The target is a response regulator receiver from Vibrio ishigakensis.

Target sequence: MSKQGHTILVVDDAPANIRLITSYLKNQYRVLAATSGESALQIIKKQNTDLVLLDINMPGMNGFETCERIKSTPESQSLPVILISSSVDEDSVKKSSTVGASYCLQKPLVGEDLLTNIENLLSNK

Starting nanobody, numbered sequentially along the chain: QVQLQESGGGLVQAGGSLRLSCAAAGRTSGIRYMGWFRQAPGKEREFVGTMSLKSGETYYADSVKGRFIISRDNAKNTVYLQMNSLKPEDTAVYYCAALAKLGNTNFFEWYWGQGTQVTVSS

This is the structural model for those sequences.
Amino acid sequence: MSKQGHTILVVDDAPANIRLITSYLKNQYRVLAATSGESALQIIKKQNTDLVLLDINMPGMNGFETCERIKSTPESQSLPVILISSSVDEDSVKKSSTVGASYCLQKPLVGEDLLTNIENLLSNK
Amino acid sequence: QVQLQESGGGLVQAGGSLRLSCAAAGRTSGIRYMGWFRQAPGKEREFVGTMSLKSGETYYADSVKGRFIISRDNAKNTVYLQMNSLKPEDTAVYYCAALAKLGNTNFFEWYWGQGTQVTVSS
């Protein structure tokens, strides 16, 4: 586990959700945050990021559109994206696979599970 | 953890039919959905249809609805795609996909087959 080797970008329009997720991750990773899909794309363009946690429900550019932009851009297409959803149903299954997300994380978030799965993803990247 | 193998692709004339199979192996008890996606040359991968393995309910893209039928054989952990009234625009590599729960967590991961070519000649 490297204190400076991996950077996680957390994308959620609600600052409280960003604070919660950051509290799970900050002791083990560098954490960057964005409150919109548009901001997230700017950060990915300008900074090295290793994995994105991306909430689906955001105003404007939602998480599916944001993931699609990340995966359609050659510089970021290999960047792992975990979509965060309140449900895993037929609509979310169709959309998440269509936009190239590798994982879906169903709420509620469990900090230990989040850390374990991020570590596994980064180790296999 | 889950391995998927497609079969049944080939060359068929417009208006014809073809049946694809997808066999799942490995840790199949965690699979919640199995389905089909396709990718035509120069285009992005698109959704074709999916089946909930719990309920058996099926969902289809509008472009194939009424022509394609997903079914399964629970004894063999196999899902099928019956493709009828095929059109040249159905030409693509067809991928089987499965969405499986990772252990006892709220994480779900997509698993993909290697694809099988379907070519519909005019």
């Amino acid at each position: 586990m490297s204190k400076q080797g991996h950077t996680i970008l957390v994308v959620d329009d609600a600052p409280a959700n960003i604070r919660l997720i950051t509290s799970y991750l900050k002791n083990q990773y560098r954490v960057l945050a964005a409150t919109s899909g548009e901001s997230a794309l700017q950060i990915i363009k300008k900074q090295n990021t290793d994995l994105v946690l991306l909430d689906i429900n955001m105003p404007g550019m939602n998480g599916f559109e944001t993931c699609e932009r990340i995966k359609s851009t050659p510089e970021s297409q290999s960047l792992p994206v975990i979509l965060i959803s309140s449900s895993v149903d037929e609509d979310s299954v169709k959309k998440s696979s269509t936009v190239g997300a590798s994982y879906c994380l169903q709420k509620p978030l469990v900090g230990e599970d989040l850390l374990t799965n991020i570590e596994n993803l980064l180790s296999n990247k | 953890q889950v391995q998927l193998q497609e079969s049944g692709g080939g060359l068929v004339q417009a208006g014809g039919s073809l049946r694809l199979s997808c066999a799942a192996a490995g840790r199949t008890s965690g699979i919640r959905y199995m389905g089909w996606f396709r990718q035509a040359p120069g285009k992005e991968r698109e959704f074709v249809g999916t089946m909930s393995l719990k309920s058996g309910e099926t969902y289809y893209a509008d472009s194939v609805k009424g022509r394609f039928i997903i079914s399964r054989d629970n004894a063999k952990n196999t899902v099928y795609l019956q493709m009828n009234s095929l059109k040249p625009e159905d030409t693509a590599v067809y991928y089987c996909a499965a969405l499986a729960k990772l252990g006892n967590t709220n994480f779900f991961e997509w698993y993909w087959g290697q694809g099988t070519q379907v070519t519909v000649s005019s």

All structures and binding effects described here come from computation, not experiment.

## Variant 1: S52E/W110I

S52E/W110I is predicted to bind more weakly than the parent sequence, the best design so far, which here is the starting nanobody. Binder Ser52 has no steady target contact. Trp110, in CDR3, packs against target Val93 and Ser97, hydrogen-bonds to Ser96 and pairs its backbone with Ser102. That makes W110I the likelier cause, although the variant's pose is uncertain and neither swap is tested alone.

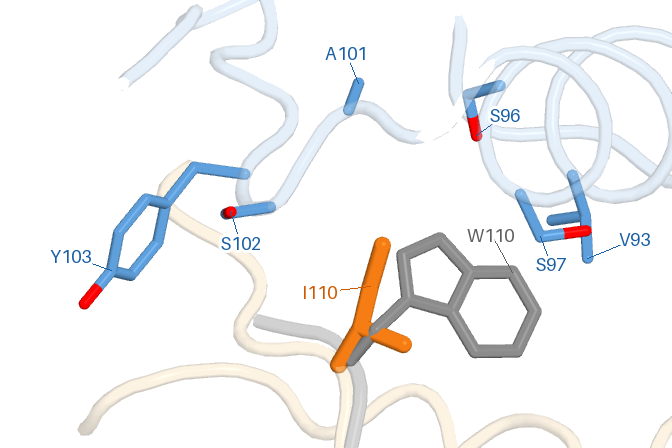
W110I laid onto the parent's pose near target Val93, Ser96, Ser97 and Ser102, with the old side chain gray, the new one orange and target residues blue. Dashes in these pictures mark polar contacts in a single prediction; some don't hold up in repeat predictions, and the text doesn't count them.

## Variant 2: N106W/F107M

Predicted binding weakens with N106W/F107M. In the parent, binder Asn106 hydrogen-bonds to the backbone of target Gln106 and Pro108, while binder Phe107 rests on target Ile82, Leu105, Leu114 and Asn117. No reliable pose emerges for the variant, but tryptophan cannot reproduce a small amide's bonding, and methionine may cover that largely hydrophobic patch less well.

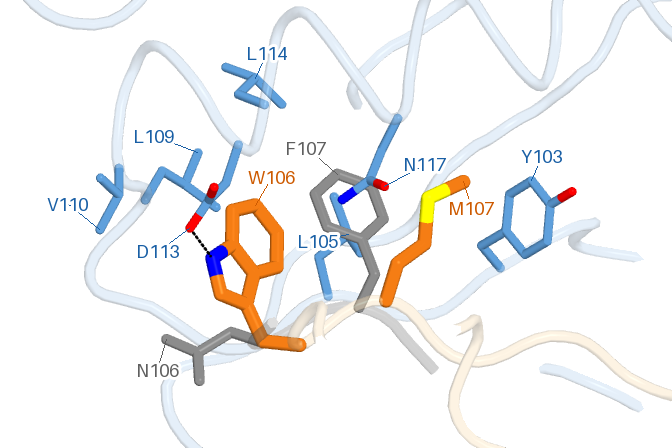
N106W/F107M with target Tyr103, Leu105, Leu114 and Asn117.

## Variant 3: L99I/N106Y

The L99I/N106Y variant is expected to bind more weakly, and its position on the target is unresolved. Isoleucine moves the branch point of binder Leu99, which lies against target Val93. Tyrosine puts a bulky ring where binder Asn106 reaches the target backbone. Either swap could disturb the fit.

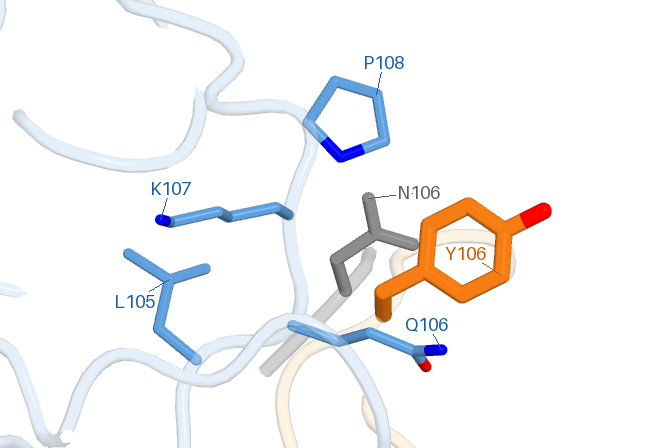
N106Y laid onto the parent's pose beside target Gln106, Lys107 and Pro108.

## Variant 4: N106Q/F107R

With N106Q/F107R, the nanobody is predicted to bind more weakly. Glutamine keeps the amide of binder Asn106 but extends it by one carbon, perhaps overshooting its backbone partners. Arginine brings a charge to the site facing target Ile82, Leu105 and Leu114, where burial would probably be costly. Both explanations are inferences, since the new contacts are uncertain.

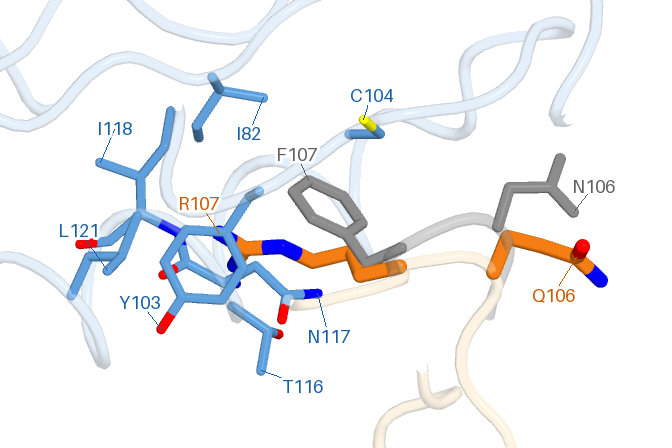
N106Q/F107R overlaid on the parent's pose, with target Ile82, Tyr103 and Asn117.

## Variant 5: S52Q/F107V

S52Q/F107V gives weaker computed binding and no dependable pose. Binder Ser52 has no steady contact to lose, whereas valine has much less reach than Phe107. Poorer coverage of target Ile82, Leu105 and Leu114 is a plausible cause.

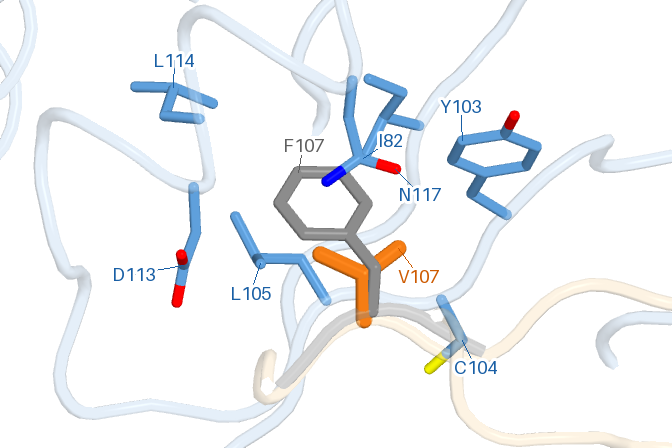
F107V with target Ile82, Leu105, Leu114 and Asn117.

## Variant 6: Y33H/N106H

The pair Y33H/N106H is predicted to bind more weakly. Binder Tyr33, in CDR1, lies against target Asp89, Glu90 and Val93, and histidine offers them a smaller, more polar ring. At binder position 106, histidine can form hydrogen bonds, but with a different geometry from asparagine. The modelled complex is too uncertain to show which matters.

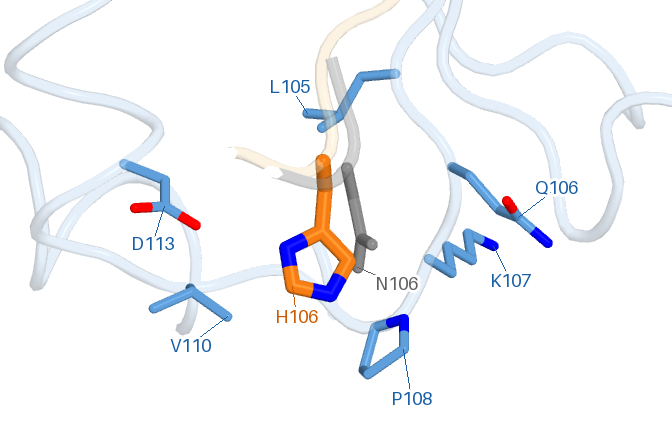
N106H with target Gln106, Pro108 and Asp113.

## Variant 7: L102I/N106M

Weaker binding is predicted for L102I/N106M. Isoleucine reshapes binder Leu102, which touches target Tyr103 in the parent. Methionine removes the amide of binder Asn106, so lost side-chain hydrogen bonds are a reasonable suspicion, though there is no trustworthy pose to confirm it.

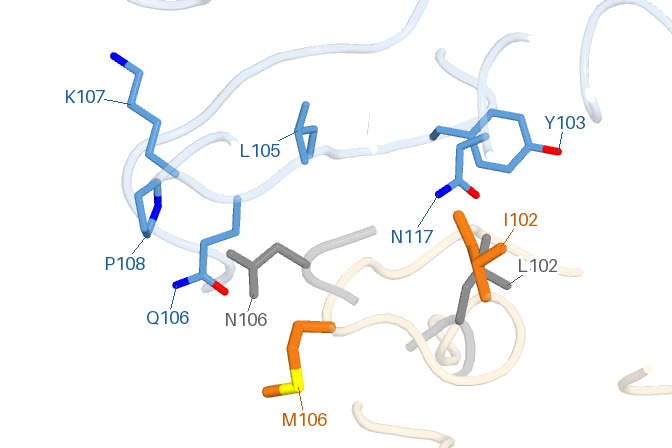
L102I/N106M placed on the parent's pose near target Tyr103, Gln106 and Pro108.

## Variant 8: F107L/F108T

F107L/F108T is expected to bind more weakly, with its placement unclear. Binder Phe108 packs against target Val88 and pairs its backbone with Cys104, next to the patch covered by binder Phe107. Removing both rings probably thins this packing, even though leucine remains hydrophobic.

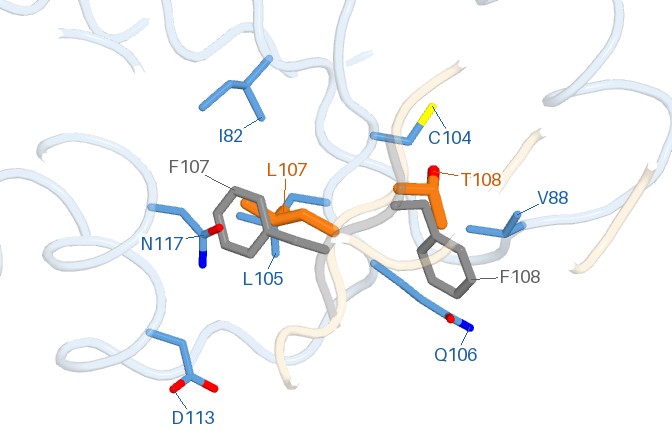
F107L/F108T laid onto the parent's pose, with target Ile82, Val88, Cys104 and Leu105.

## Variant 9: Y33K/F108V

The nanobody carrying Y33K/F108V is predicted to bind more weakly. Lysine might seem suited to target Asp89 and Glu90, but it gives up the flat packing surface of binder Tyr33. Valine at binder position 108 may fall short of target Val88. Without a settled pose, neither idea can be checked.

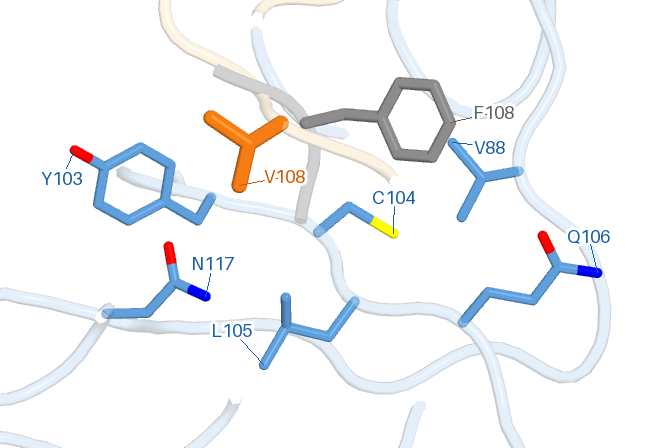
F108V with target Val88, Cys104 and Gln106.

## Variant 10: Y33V/F108S

Modelled binding is weaker for Y33V/F108S, and its contacts cannot be assigned reliably. Both binder rings give way to small side chains. This plausibly leaves less packing along the target's Val88 to Glu90 loop and at Val93.

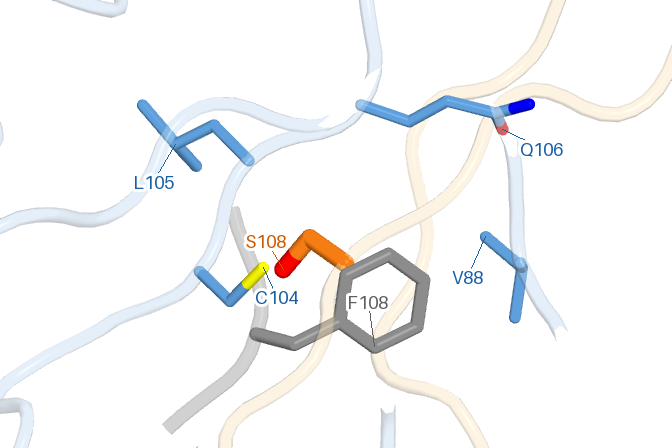
F108S with target Val88, Cys104, Leu105 and Gln106.

## Variant 11: L99F/T105H

L99F/T105H is predicted to bind more weakly. In the parent, binder Leu99 meets target Val93 and binder Thr105 meets target Asp113. Both swaps add a rigid ring, so crowding is possible, but the uncertain pose leaves the cause open.

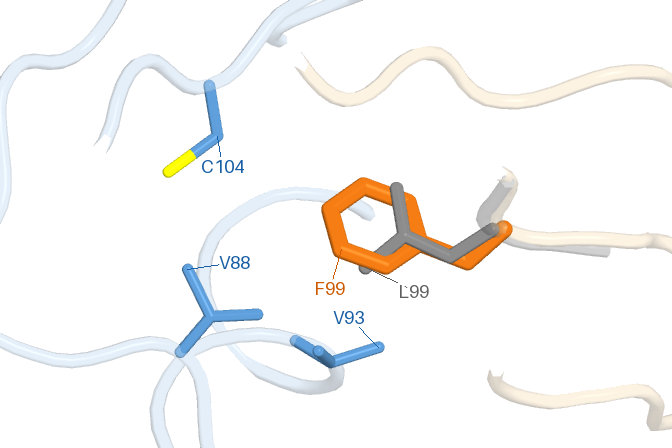
L99F with target Val88, Val93 and Cys104.

## Variant 12: N106D/E109M

For N106D/E109M, the prediction is weaker binding with no well-defined pose. Aspartate matches binder Asn106 in size, but its side chain cannot donate hydrogen bonds to backbone carbonyls. Methionine lacks the carboxylate of binder Glu109, which hydrogen-bonds to target Tyr103. Either loss could contribute.

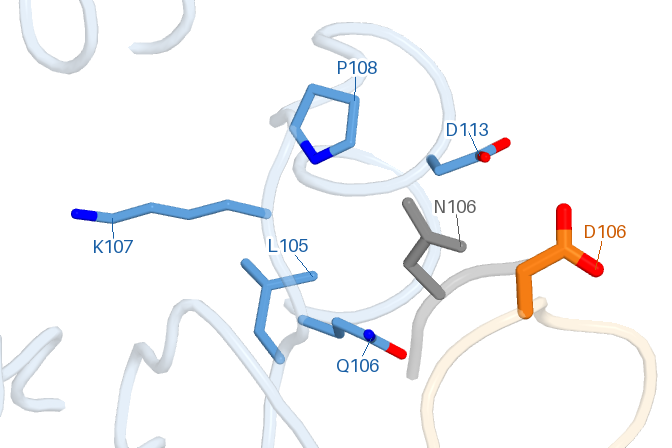
N106D overlaid on the parent's pose near target Gln106, Pro108 and Asp113.

## Variant 13: Y59L/T105R

Y59L/T105R is expected to bind more weakly, so the starting nanobody remains the parent sequence. Leucine removes the ring that binder Tyr59, in CDR2, sets against target Glu90. Arginine at binder position 105 could in principle pair with target Asp113, but it is much longer than threonine. No reliable contacts are available to explain the result.

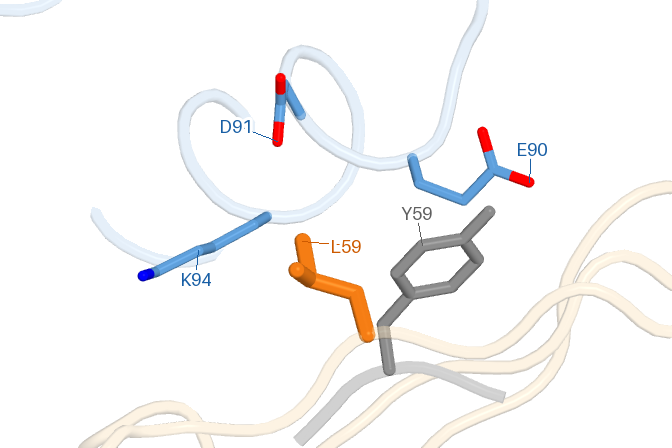
Y59L with target Glu90, Asp91 and Lys94.

## Variant 14: Y59R/W110L

Y59R/W110L is predicted to bind far more tightly and becomes the parent sequence. Binder Arg59 keeps the packing against target Glu90 and adds a salt bridge to it. Binder Leu110 loses tryptophan's contact with target Val93 and its hydrogen bond to Ser96, but fits against Ser96, Ser97 and Ser102 and retains the backbone pairing.

Elsewhere, binder Tyr33 now touches target Val88 and hydrogen-bonds to its backbone, and binder Phe37 reaches target Val93. The charge pair, closer seating around a smaller side chain, or both may account for the gain. The contrast with W110I could reflect leucine's different branching, but the accompanying swaps differ too.

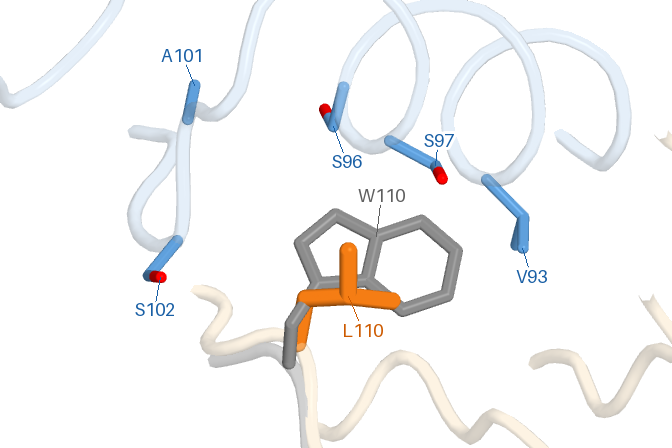
W110L with target Val93, Ser96, Ser97 and Ser102.

## Variant 15: Y33F/R59P

Predicted binding tightens with Y33F/R59P, and both swaps are carried forward. Binder Phe33 loses the hydrogen bond to target Val88 but still packs against Val88, Asp89, Glu90 and Val93. Binder Pro59 touches target Glu90 without a salt bridge, and binder Glu57 now touches it too. The lost polar bonds therefore appear dispensable. The contacts do not clearly explain the gain, though proline may stiffen CDR2.

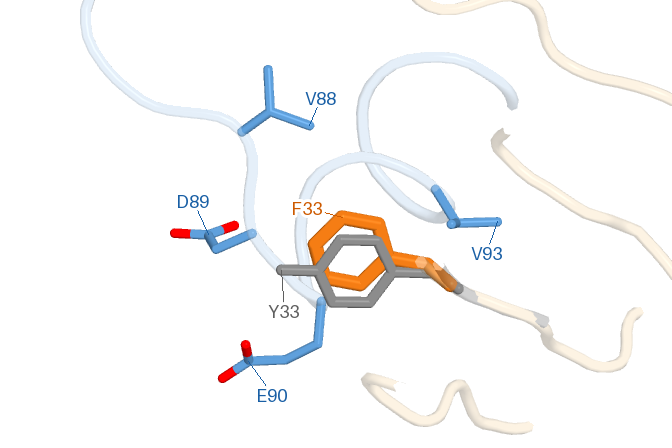
Y33F with target Val88, Asp89, Glu90 and Val93.

## Variant 16: M34V/E109R

M34V/E109R is predicted to bind more tightly than its parent and is kept. Binder Glu109 only packs against target Tyr103 in this parent, whereas Arg109 both packs and hydrogen-bonds to it. Arginine's long chain and polar tip may suit the tyrosine ring and hydroxyl. Binder position 34 makes no steady target contact before or after, but an indirect effect of valine cannot be excluded.

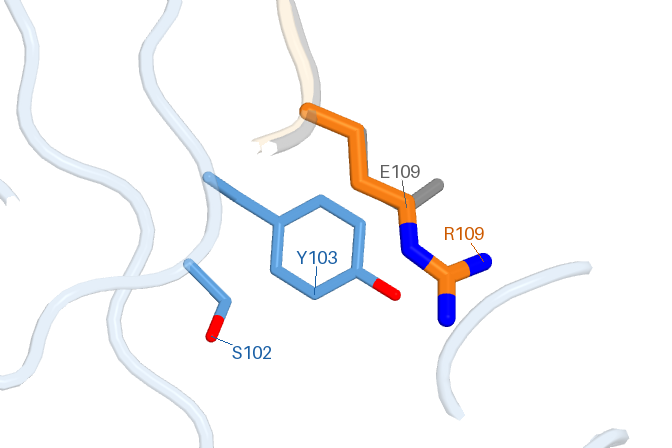
E109R with target Ser102 and Tyr103.

## What the predictions favor

The best design overall carries Y33F/M34V/Y59P/E109R/W110L and is predicted to bind far more tightly than the start, with a confidently modelled interface.

Final sequence: QVQLQESGGGLVQAGGSLRLSCAAAGRTSGIRFVGWFRQAPGKEREFVGTMSLKSGETPYADSVKGRFIISRDNAKNTVYLQMNSLKPEDTAVYYCAALAKLGNTNFFRLYWGQGTQVTVSS

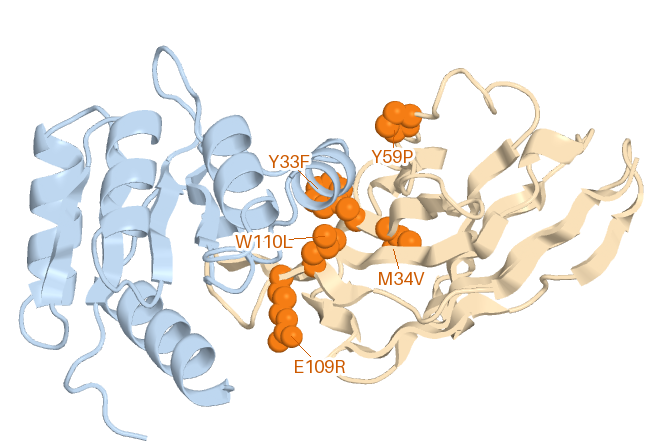
The final complex, with the target pale blue, the binder pale orange and the side chains that differ from the start as orange spheres.

The predictions favor a CDR3 that runs along target Ser102 to Gln106, pairing its backbone through binder positions 106, 108 and 110. Within that loop, they favor the small amide of Asn106 for the target backbone, Phe107 for the hydrophobic patch around target Leu105, and Phe108 for target Val88. The preferred combination continues with binder Arg109 against target Tyr103 and binder Leu110 against target Ser96 and Ser102.

Around this core, they favor an aromatic ring at binder position 33 against the target's Val88 to Glu90 loop. Binder position 59 accepts arginine or proline beside target Glu90, so a salt bridge there seems optional. Binder Leu99 and the unvaried framework residues Phe37, Phe47 and Trp112 supply hydrophobic packing on the target helix from Ser92 to Ser97.

The predictions argue against replacing binder Asn106, removing the rings at 107 or 108, putting histidine, lysine or valine at 33, and enlarging Leu99 or Thr105. Because every swap comes with a partner, these preferences are best supported where several variants agree, as at binder positions 106 to 108.